# Designing a minibinder against a Chryseobacterium DUF4348 protein

The target is a DUF4348 domain-containing protein from Chryseobacterium.

Target sequence: MEAKEFKSLVLEVTLKCVDRRPEDWFTFNDKMNTHFVQDNYQPQNIRMDKDELPIIECDLDDSYFLITTDRIISINDGIFDSVNFFNMFDFCGTNEKLNYRNTNEELPKVDTLCIKKVDGGKLIAKIDSHYPAFFTKILIYNILVYKKEGRWYLNPGKRDYK

Starting binder sequence: MDKLLEKAEKILKKLKEIMDDGGGEPEMEVEFAYDEAIYMIDILKKYIKKGLNPEKKKEFLKKAKKILEKLEKKLDEYVKKNR

Structure prediction before any mutation:
């Protein structure tokens, strides 16, 4: 599948999974550092492969996050990390997520994404909290399902924990 | 806004119970619903405290009400499937 077709499909499927489209995110967030990027966009300090297209970026003071048609990239405090979709195993475990899901405290404005790699290690990325993080998690999950099962996630299904 | 916040907190409480019963590895649809409920509660608390102008308040309440109604529907469907 060509990169342009892949980008279009993953965005289309993800938009069908959410009730809040990107145009409406400002209703729930005062400031947005997370952006969809056009095919001809050139990320700063990232060299794209010939057939690789950018999809979503988040540019913060101390971090950078980018999803492309091939990989997820993070730069945290100047330290580069990446995971190609072939090496992307799953989101990090629920126990790590439960610490962020306590609603007795005010949520941070920046959310943390954690992706386990097939060959070990984890990619950590920072993104705007609320609907930008929500959309991005669903987009990543659609990619995971597509790589594992050859189909898109149209309705939330059970995670396979064989 | 207070009524919507109360509804959102009830939805979140039910989602927490489902996640705790599931042995610590919830289904992704439950995790996504939980995340959406948390985000709604956070922004409702913010706007209750900060206030909104009347035009933005009307728009926000309409959108928030739709989201919470859909979350309730998804929750009811999930409970029926997994009785």
């Amino acid at each position: 599948m060509e990169a342009k077709e892949f980008k279009s499909l993953v965005l289309e499927v993800t938009l069908k999974c959410v009730d809040r489209r990107p145009e409406d995110w400002f209703t729930f967030n005062d400031k947005m550092n997370t952006h969809f990027v056009q095919d001809n966009y050139q990320p700063q300090n990232i060299r794209m492969d010939k057939d690789e297209l950018p999809i979503i970026e988040c540019d913060l003071d101390d971090s950078y996050f980018l999803i492309t048609t091939d990989r997820i990239i993070s730069i945290n405090d100047g330290i580069f990390d990446s995971v190609n979709f072939f090496n992307m195993f799953d989101f990090c475990g629920t126990n790590e997520k439960l610490n962020y899901r306590n609603t007795n405290e005010e949520l941070p404005k920046v959310d943390t994404l954690c992706i386990k790699k097939v060959d070990g290690g984890k990619l950590i990325a920072k993104i705007d909290s609320h609907y930008p993080a929500f959309f991005t998690k669903i987009l990543i999950y659609n990619i995971l399902v597509y790589k594992k099962e050859g189909r898109w996630y149209l309705n939330p299904g059970k995670r396979d924990y064989k | 806004m207070d009524k919507l916040l109360e509804k959102a907190e009830k939805i979140l409480k039910k989602l927490k119970e489902i996640m705790d019963d599931g042995g610590g590895e919830p289904e992704m649809e439950v995790e996504f619903a939980y995340d959406e409920a948390i985000y709604m509660i956070d922004i409702l608390k913010k706007y209750i405290k900060k206030g909104l102008n009347p035009e933005k308040k009307k728009e926000f309440l309409k959108k928030a009400k739709k989201i919470l109604e859909k979350l309730e529907k998804k929750l009811d469907e999930y409970v029926k499937k997994n009785r």

However believable they seem, the structures and binding effects below are computed, not measured.

## The middle of helix 2 and its surroundings

What does changing E to R at position 31, in the binder's helix 2, do? The predicted effect is positive, and this variant becomes the baseline. A salt bridge with target K97 gives way to packing on target T94 and a hydrogen bond to the target's C92 backbone. Arginine's reach may suit this spot.

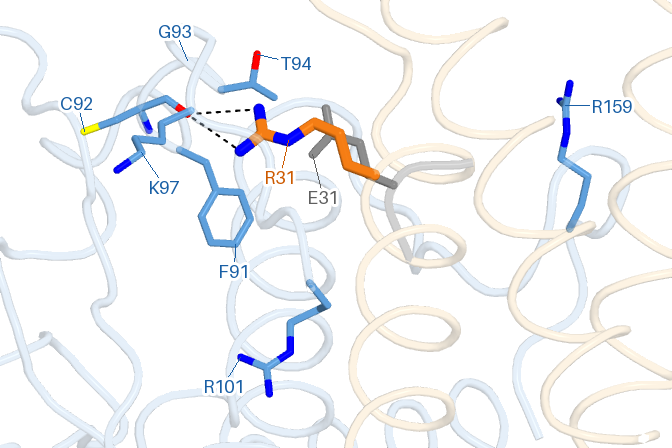
E to R at position 31 near target C92, T94 and K97, with the old side chain gray, the new one orange and target residues blue. In every panel, a dashed line is a polar contact in that particular model; the text goes by what most predictions agree on, which may be fewer bonds.

How does the binder fare with Y to E at position 39, Y to H at 47 and F to W at 60? It ranks far worse, with no reliable placement on the target. Of the original residues, only Y39 makes steady contacts, lying against target L107, H130 and F134 and hydrogen bonding to D111 and H130. Losing its ring is a likely, though unisolated, cause.

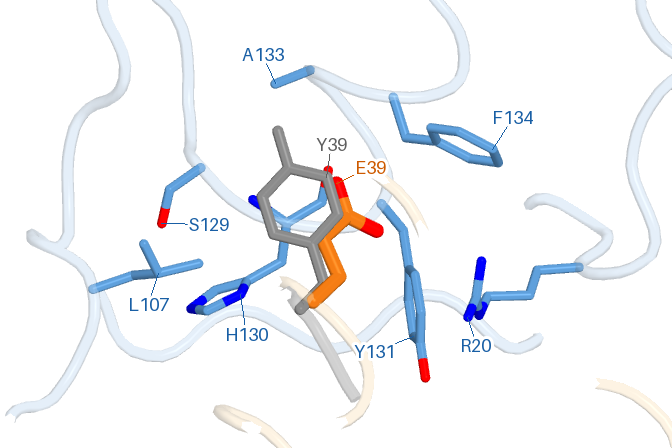
Y to E at position 39, near target L107, H130 and F134.

What follows from D to K at position 35 with F to L at 60? The variant is predicted to bind far worse. Binder D35 forms a salt bridge with target K137, whereas lysine sets like charges together, and the binder shifts. Repulsion is the probable explanation, since neither residue at 60 holds a contact.

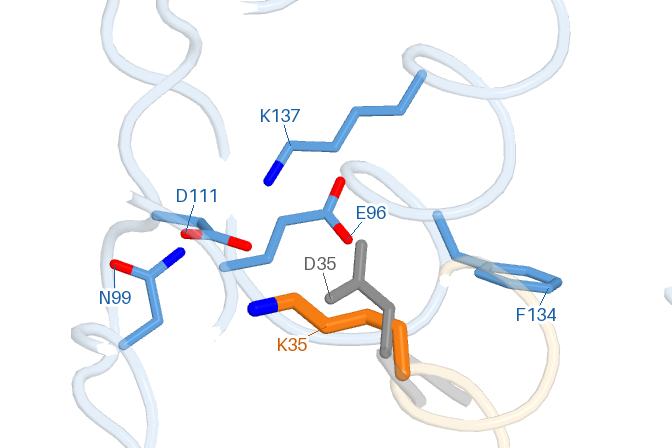
D to K at position 35, near target F134 and K137.

What about R to L at position 31, D to E at 35 and K to N at 50? The predicted effect is about neutral, so the baseline stays. Binder L31 loses the hydrogen bond to target C92, E35 preserves the bridge to target K137, and position 50 remains out of contact. A loss and a gain could be cancelling.

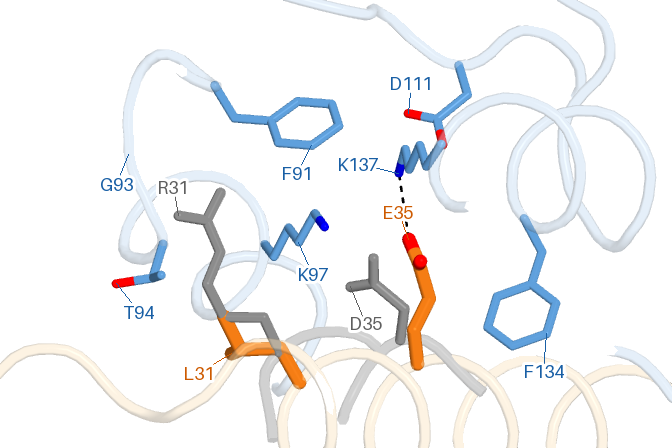
R to L at position 31 and D to E at 35, near target T94 and K137.

How do P to S at position 26, F to Y at 32 and I to S at 43 affect the complex? They are predicted to destabilize it greatly, leaving its arrangement uncertain. In the baseline, P26 rests on target T94, I43 on target H130, and F32 among target K137, I138, Y141 and Y153. Serines offer less packing surface, and an added hydroxyl may fit poorly at 32.

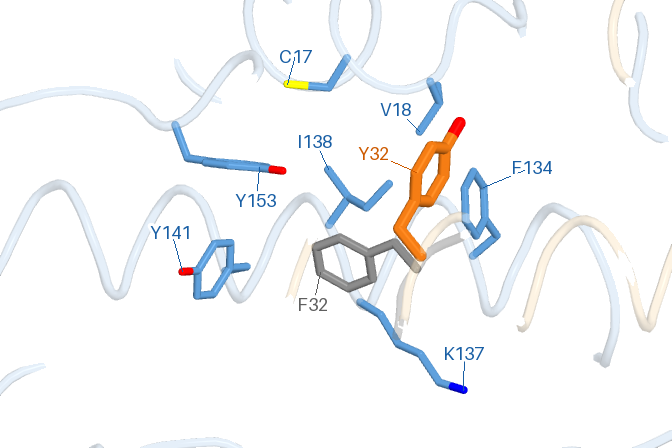
F to Y at position 32, overlaid on the baseline pose near target I138, Y141 and Y153.

## Along helix 2 and across to helix 3

What happens with E to T at position 29 and, in helix 3, I to K at 67? The variant ranks worse. Position 29 moves from target P156 to Y153, while K67 bridges to target D19 but also nears the positive R159. The binder shifts and its E25 lets go of target G93 and T94, so the costs may outweigh the new bridge.

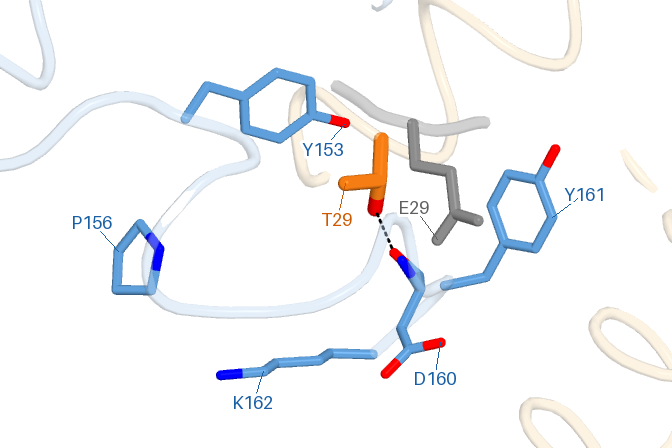
E to T at position 29, near target Y153 and P156.

Where does E to Y at position 36 with Y to R at 39 rank? It ranks far worse, and no dependable pose emerges. Both original residues pack against target F134. This second replacement of binder Y39 again suggests its ring matters, although the mutation at 36 may contribute.

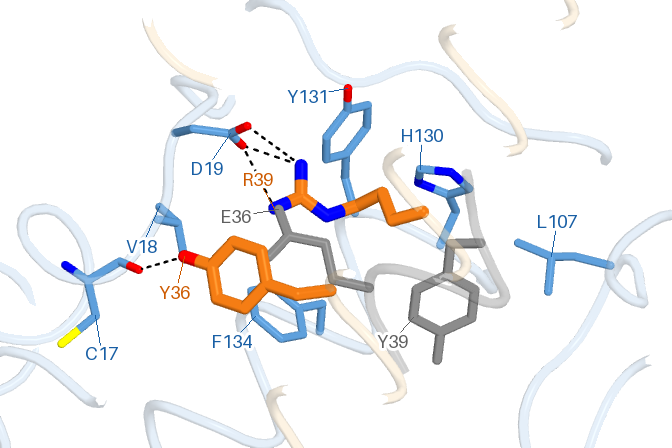
E to Y at position 36 and Y to R at 39, near target H130 and F134.

What is the effect of D to K at position 42 alone? The predicted effect is strongly negative. Binder D42 touches target L107 and hydrogen bonds to H130, while the lysine variant cannot be placed with confidence. Longer and positive, lysine probably cannot stand in for a short hydrogen-bond acceptor.

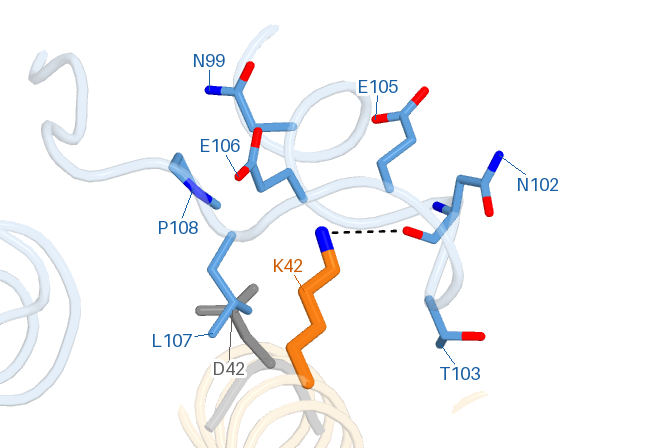
D to K at position 42, near target E105, E106 and L107.

How does K to Y at position 46 combine with K to I at 70? The pair is predicted to bind worse. Binder Y46 gains packing on target F26, F28 and L107, but I70 gives up a salt bridge with target D19. The pose shifts too, drawing binder I38 and Y39 off target L107. Either loss could be responsible.

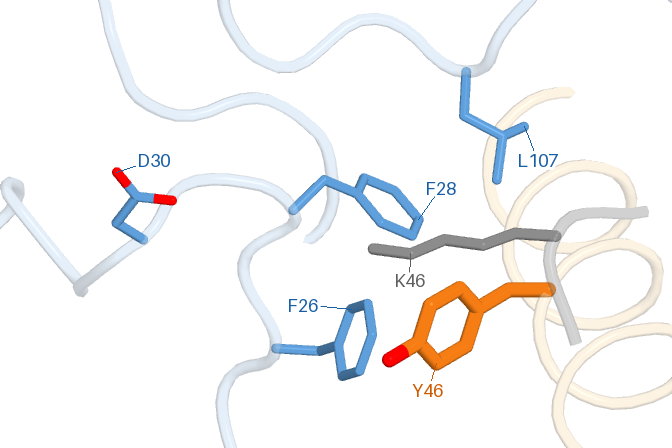
K to Y at position 46, near target F26, F28 and L107.

What comes of M to G at position 28, F to I at 32 and F to D at 60? The variant ranks far worse and lacks a trustworthy binding mode. Binder M28 had covered target F91 and Y141, with F32 also on Y141. Glycine removes a side chain and tends to weaken helices, and isoleucine removes a ring, but their effects cannot be separated from that of D60.

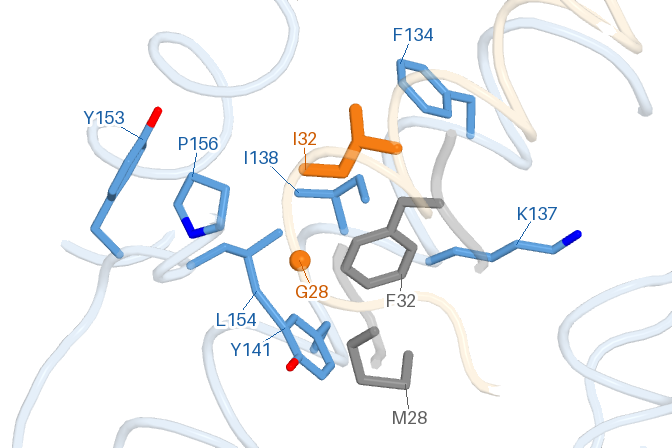
M to G at position 28 and F to I at 32, near target I138, Y141 and Y153.

## From helix 1 through the loop into helix 2

What do D to E at position 20, E to D at 29 and D to E at 35 do together? They are predicted to stabilize the complex, and all enter the baseline. Binder D29 trades packing on target P156 for packing and a hydrogen bond with Y153, E35 keeps the bridge to target K137, and E20 makes no lasting contact. In the shifted pose, binder F32 also reaches target F134. No single mutation can take the credit.

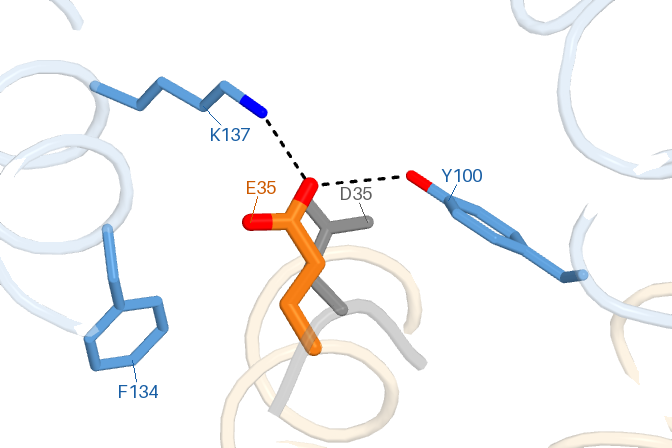
D to E at position 35, near target Y100, F134 and K137.

How does I to Y at position 38 compare with this baseline? It is predicted to bind far worse. Tyrosine keeps the contact with target L107 and adds R101, but the binder moves, and its D42, I43 and Y47 lose target F28, R20 and F26, respectively. The bulkier ring may pry that end of the helix away.

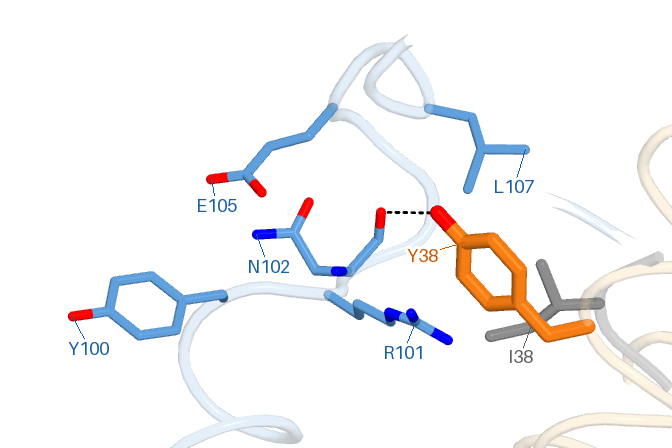
I to Y at position 38, near target R101 and L107.

What results from G to N at position 23, in the loop, with M to Q at 28? The variant ranks better and becomes the baseline. Binder Q28 lies on target F91 and Y141 as methionine did, and N23 holds no contact, so local contacts do not explain the gain. Farther along, binder Y39 and D42 regain target L107.

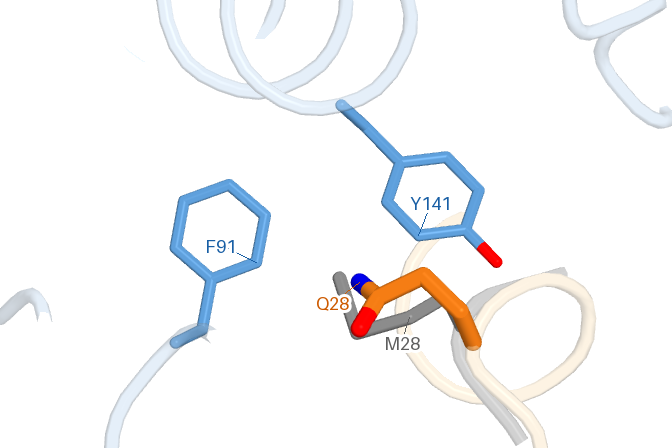
M to Q at position 28, near target F91 and Y141.

## The acidic residues of helix 2

What is predicted for D to Y at position 42 with Y to M at 47? The effect is predicted to be strongly negative. Binder Y42 loses the hydrogen bond to target H130 and reaches T103, E105 and E106, while position 47 switches from target F28 to F26. The new contacts apparently fail to compensate in the shifted pose.

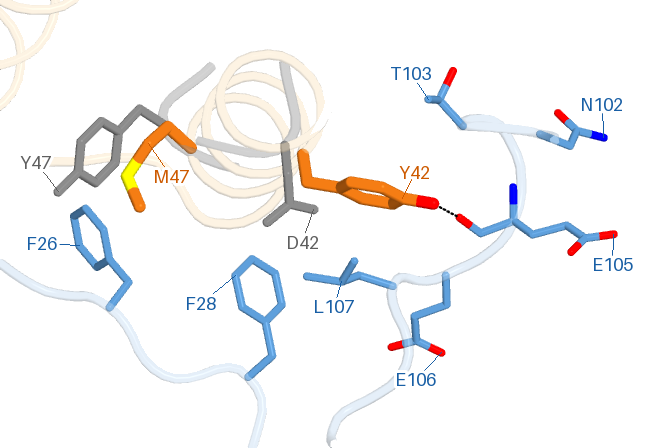
D to Y at position 42 and Y to M at 47, near target F26, F28 and L107.

How does the complex respond to D to E at position 29, F to L at 32 and E to V at 35? These mutations are predicted to destabilize it greatly, and no clear pose remains. Valine cannot make binder E35's salt bridges with target K97 and K137. Leucine may also fill F32's site poorly, and E29 may miss the hydrogen bond to target Y153.

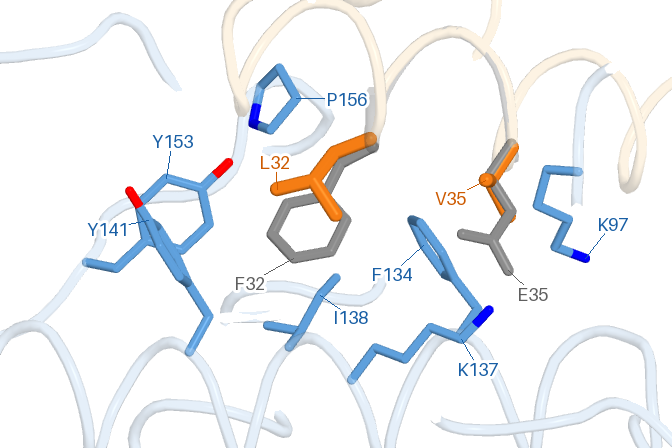
F to L at position 32 and E to V at 35, overlaid on the baseline pose near target K97, K137 and Y141.

And E to G at position 35 with D to R at 42? This variant ranks far worse, its placement unresolved. It removes both the acid paired with target K97 and K137 and the one bonded to target H130. The result echoes the earlier lysine variants, suggesting that both positions prefer negative charge.

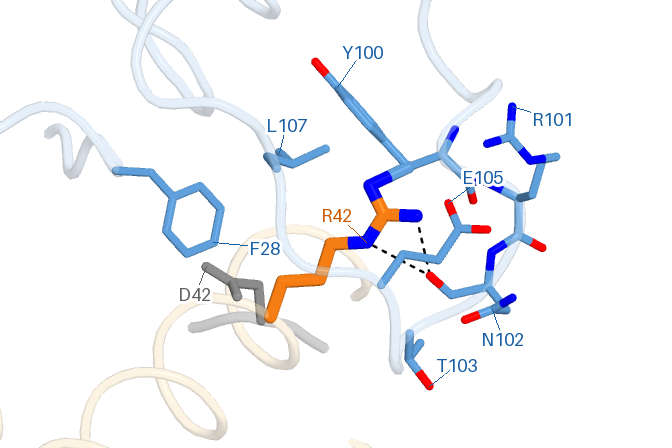
D to R at position 42, near target E105 and L107.

What does E to F at position 36 with F to N at 60 bring? The variant is predicted to bind far worse. Binder F36 still meets target F134 but loses the packing and hydrogen bond with Y131, and the shifted binder's I43 leaves target R20 and F28. Binder F60 only grazed target R20, though it could matter for the binder's fold.

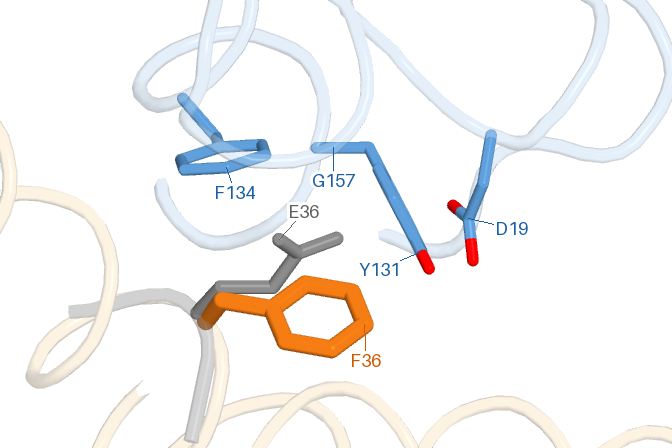
E to F at position 36, near target Y131 and F134.

How does D to Y at position 42 fare by itself? It ranks worse. Hydrogen bonds to the target backbone at N102 and E105 replace the one to H130, and binder E36 loses target Y131 as the pose shifts. The penalty is smaller than when Y to M at 47 is included, suggesting that binder Y47 is useful.

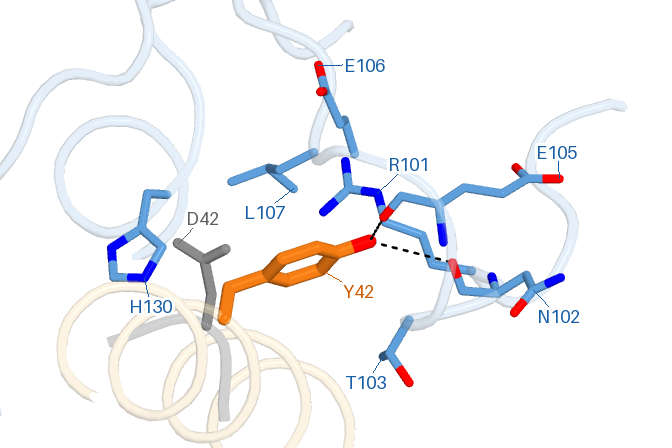
D to Y at position 42, near target N102, E105 and H130.

## The whole interface

The best design is the baseline reached with G to N at position 23 and M to Q at 28. It also carries E to R at 31, E to D at 29, and D to E at both 20 and 35. It ranks far better than the start, with a confidently predicted interface.

Final binder sequence: MDKLLEKAEKILKKLKEIMEDGNGEPEQDVRFAYEEAIYMIDILKKYIKKGLNPEKKKEFLKKAKKILEKLEKKLDEYVKKNR

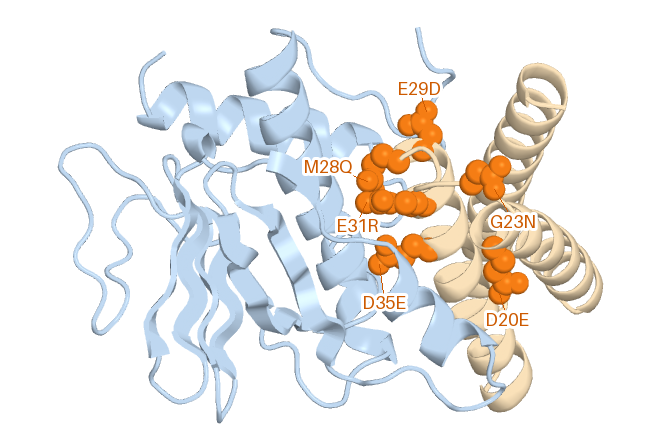
The final complex, with the target pale blue, the binder pale orange and side chains that differ from the start as orange spheres.

The predictions favor an interface carried by helix 2, with aromatic residues at its center: binder F32 against target I138, Y141 and Y153, and binder Y39 against target L107, H130 and F134. Around them, they favor isoleucine over tyrosine at 38, a long side chain such as glutamine at 28, and probably tyrosine at 47.

They also favor well-placed acids: binder D29 for target Y153, E35 for target K97 and K137, E36 for target Y131, and D42 for target H130. From helix 3, binder K70 pairs with target D19. Many of these preferences are inferred from combined mutations.

The changes to avoid are positive charge at 35 or 42, replacement of F32 or Y39, and bulky additions that gain local contacts while displacing the rest of the helix.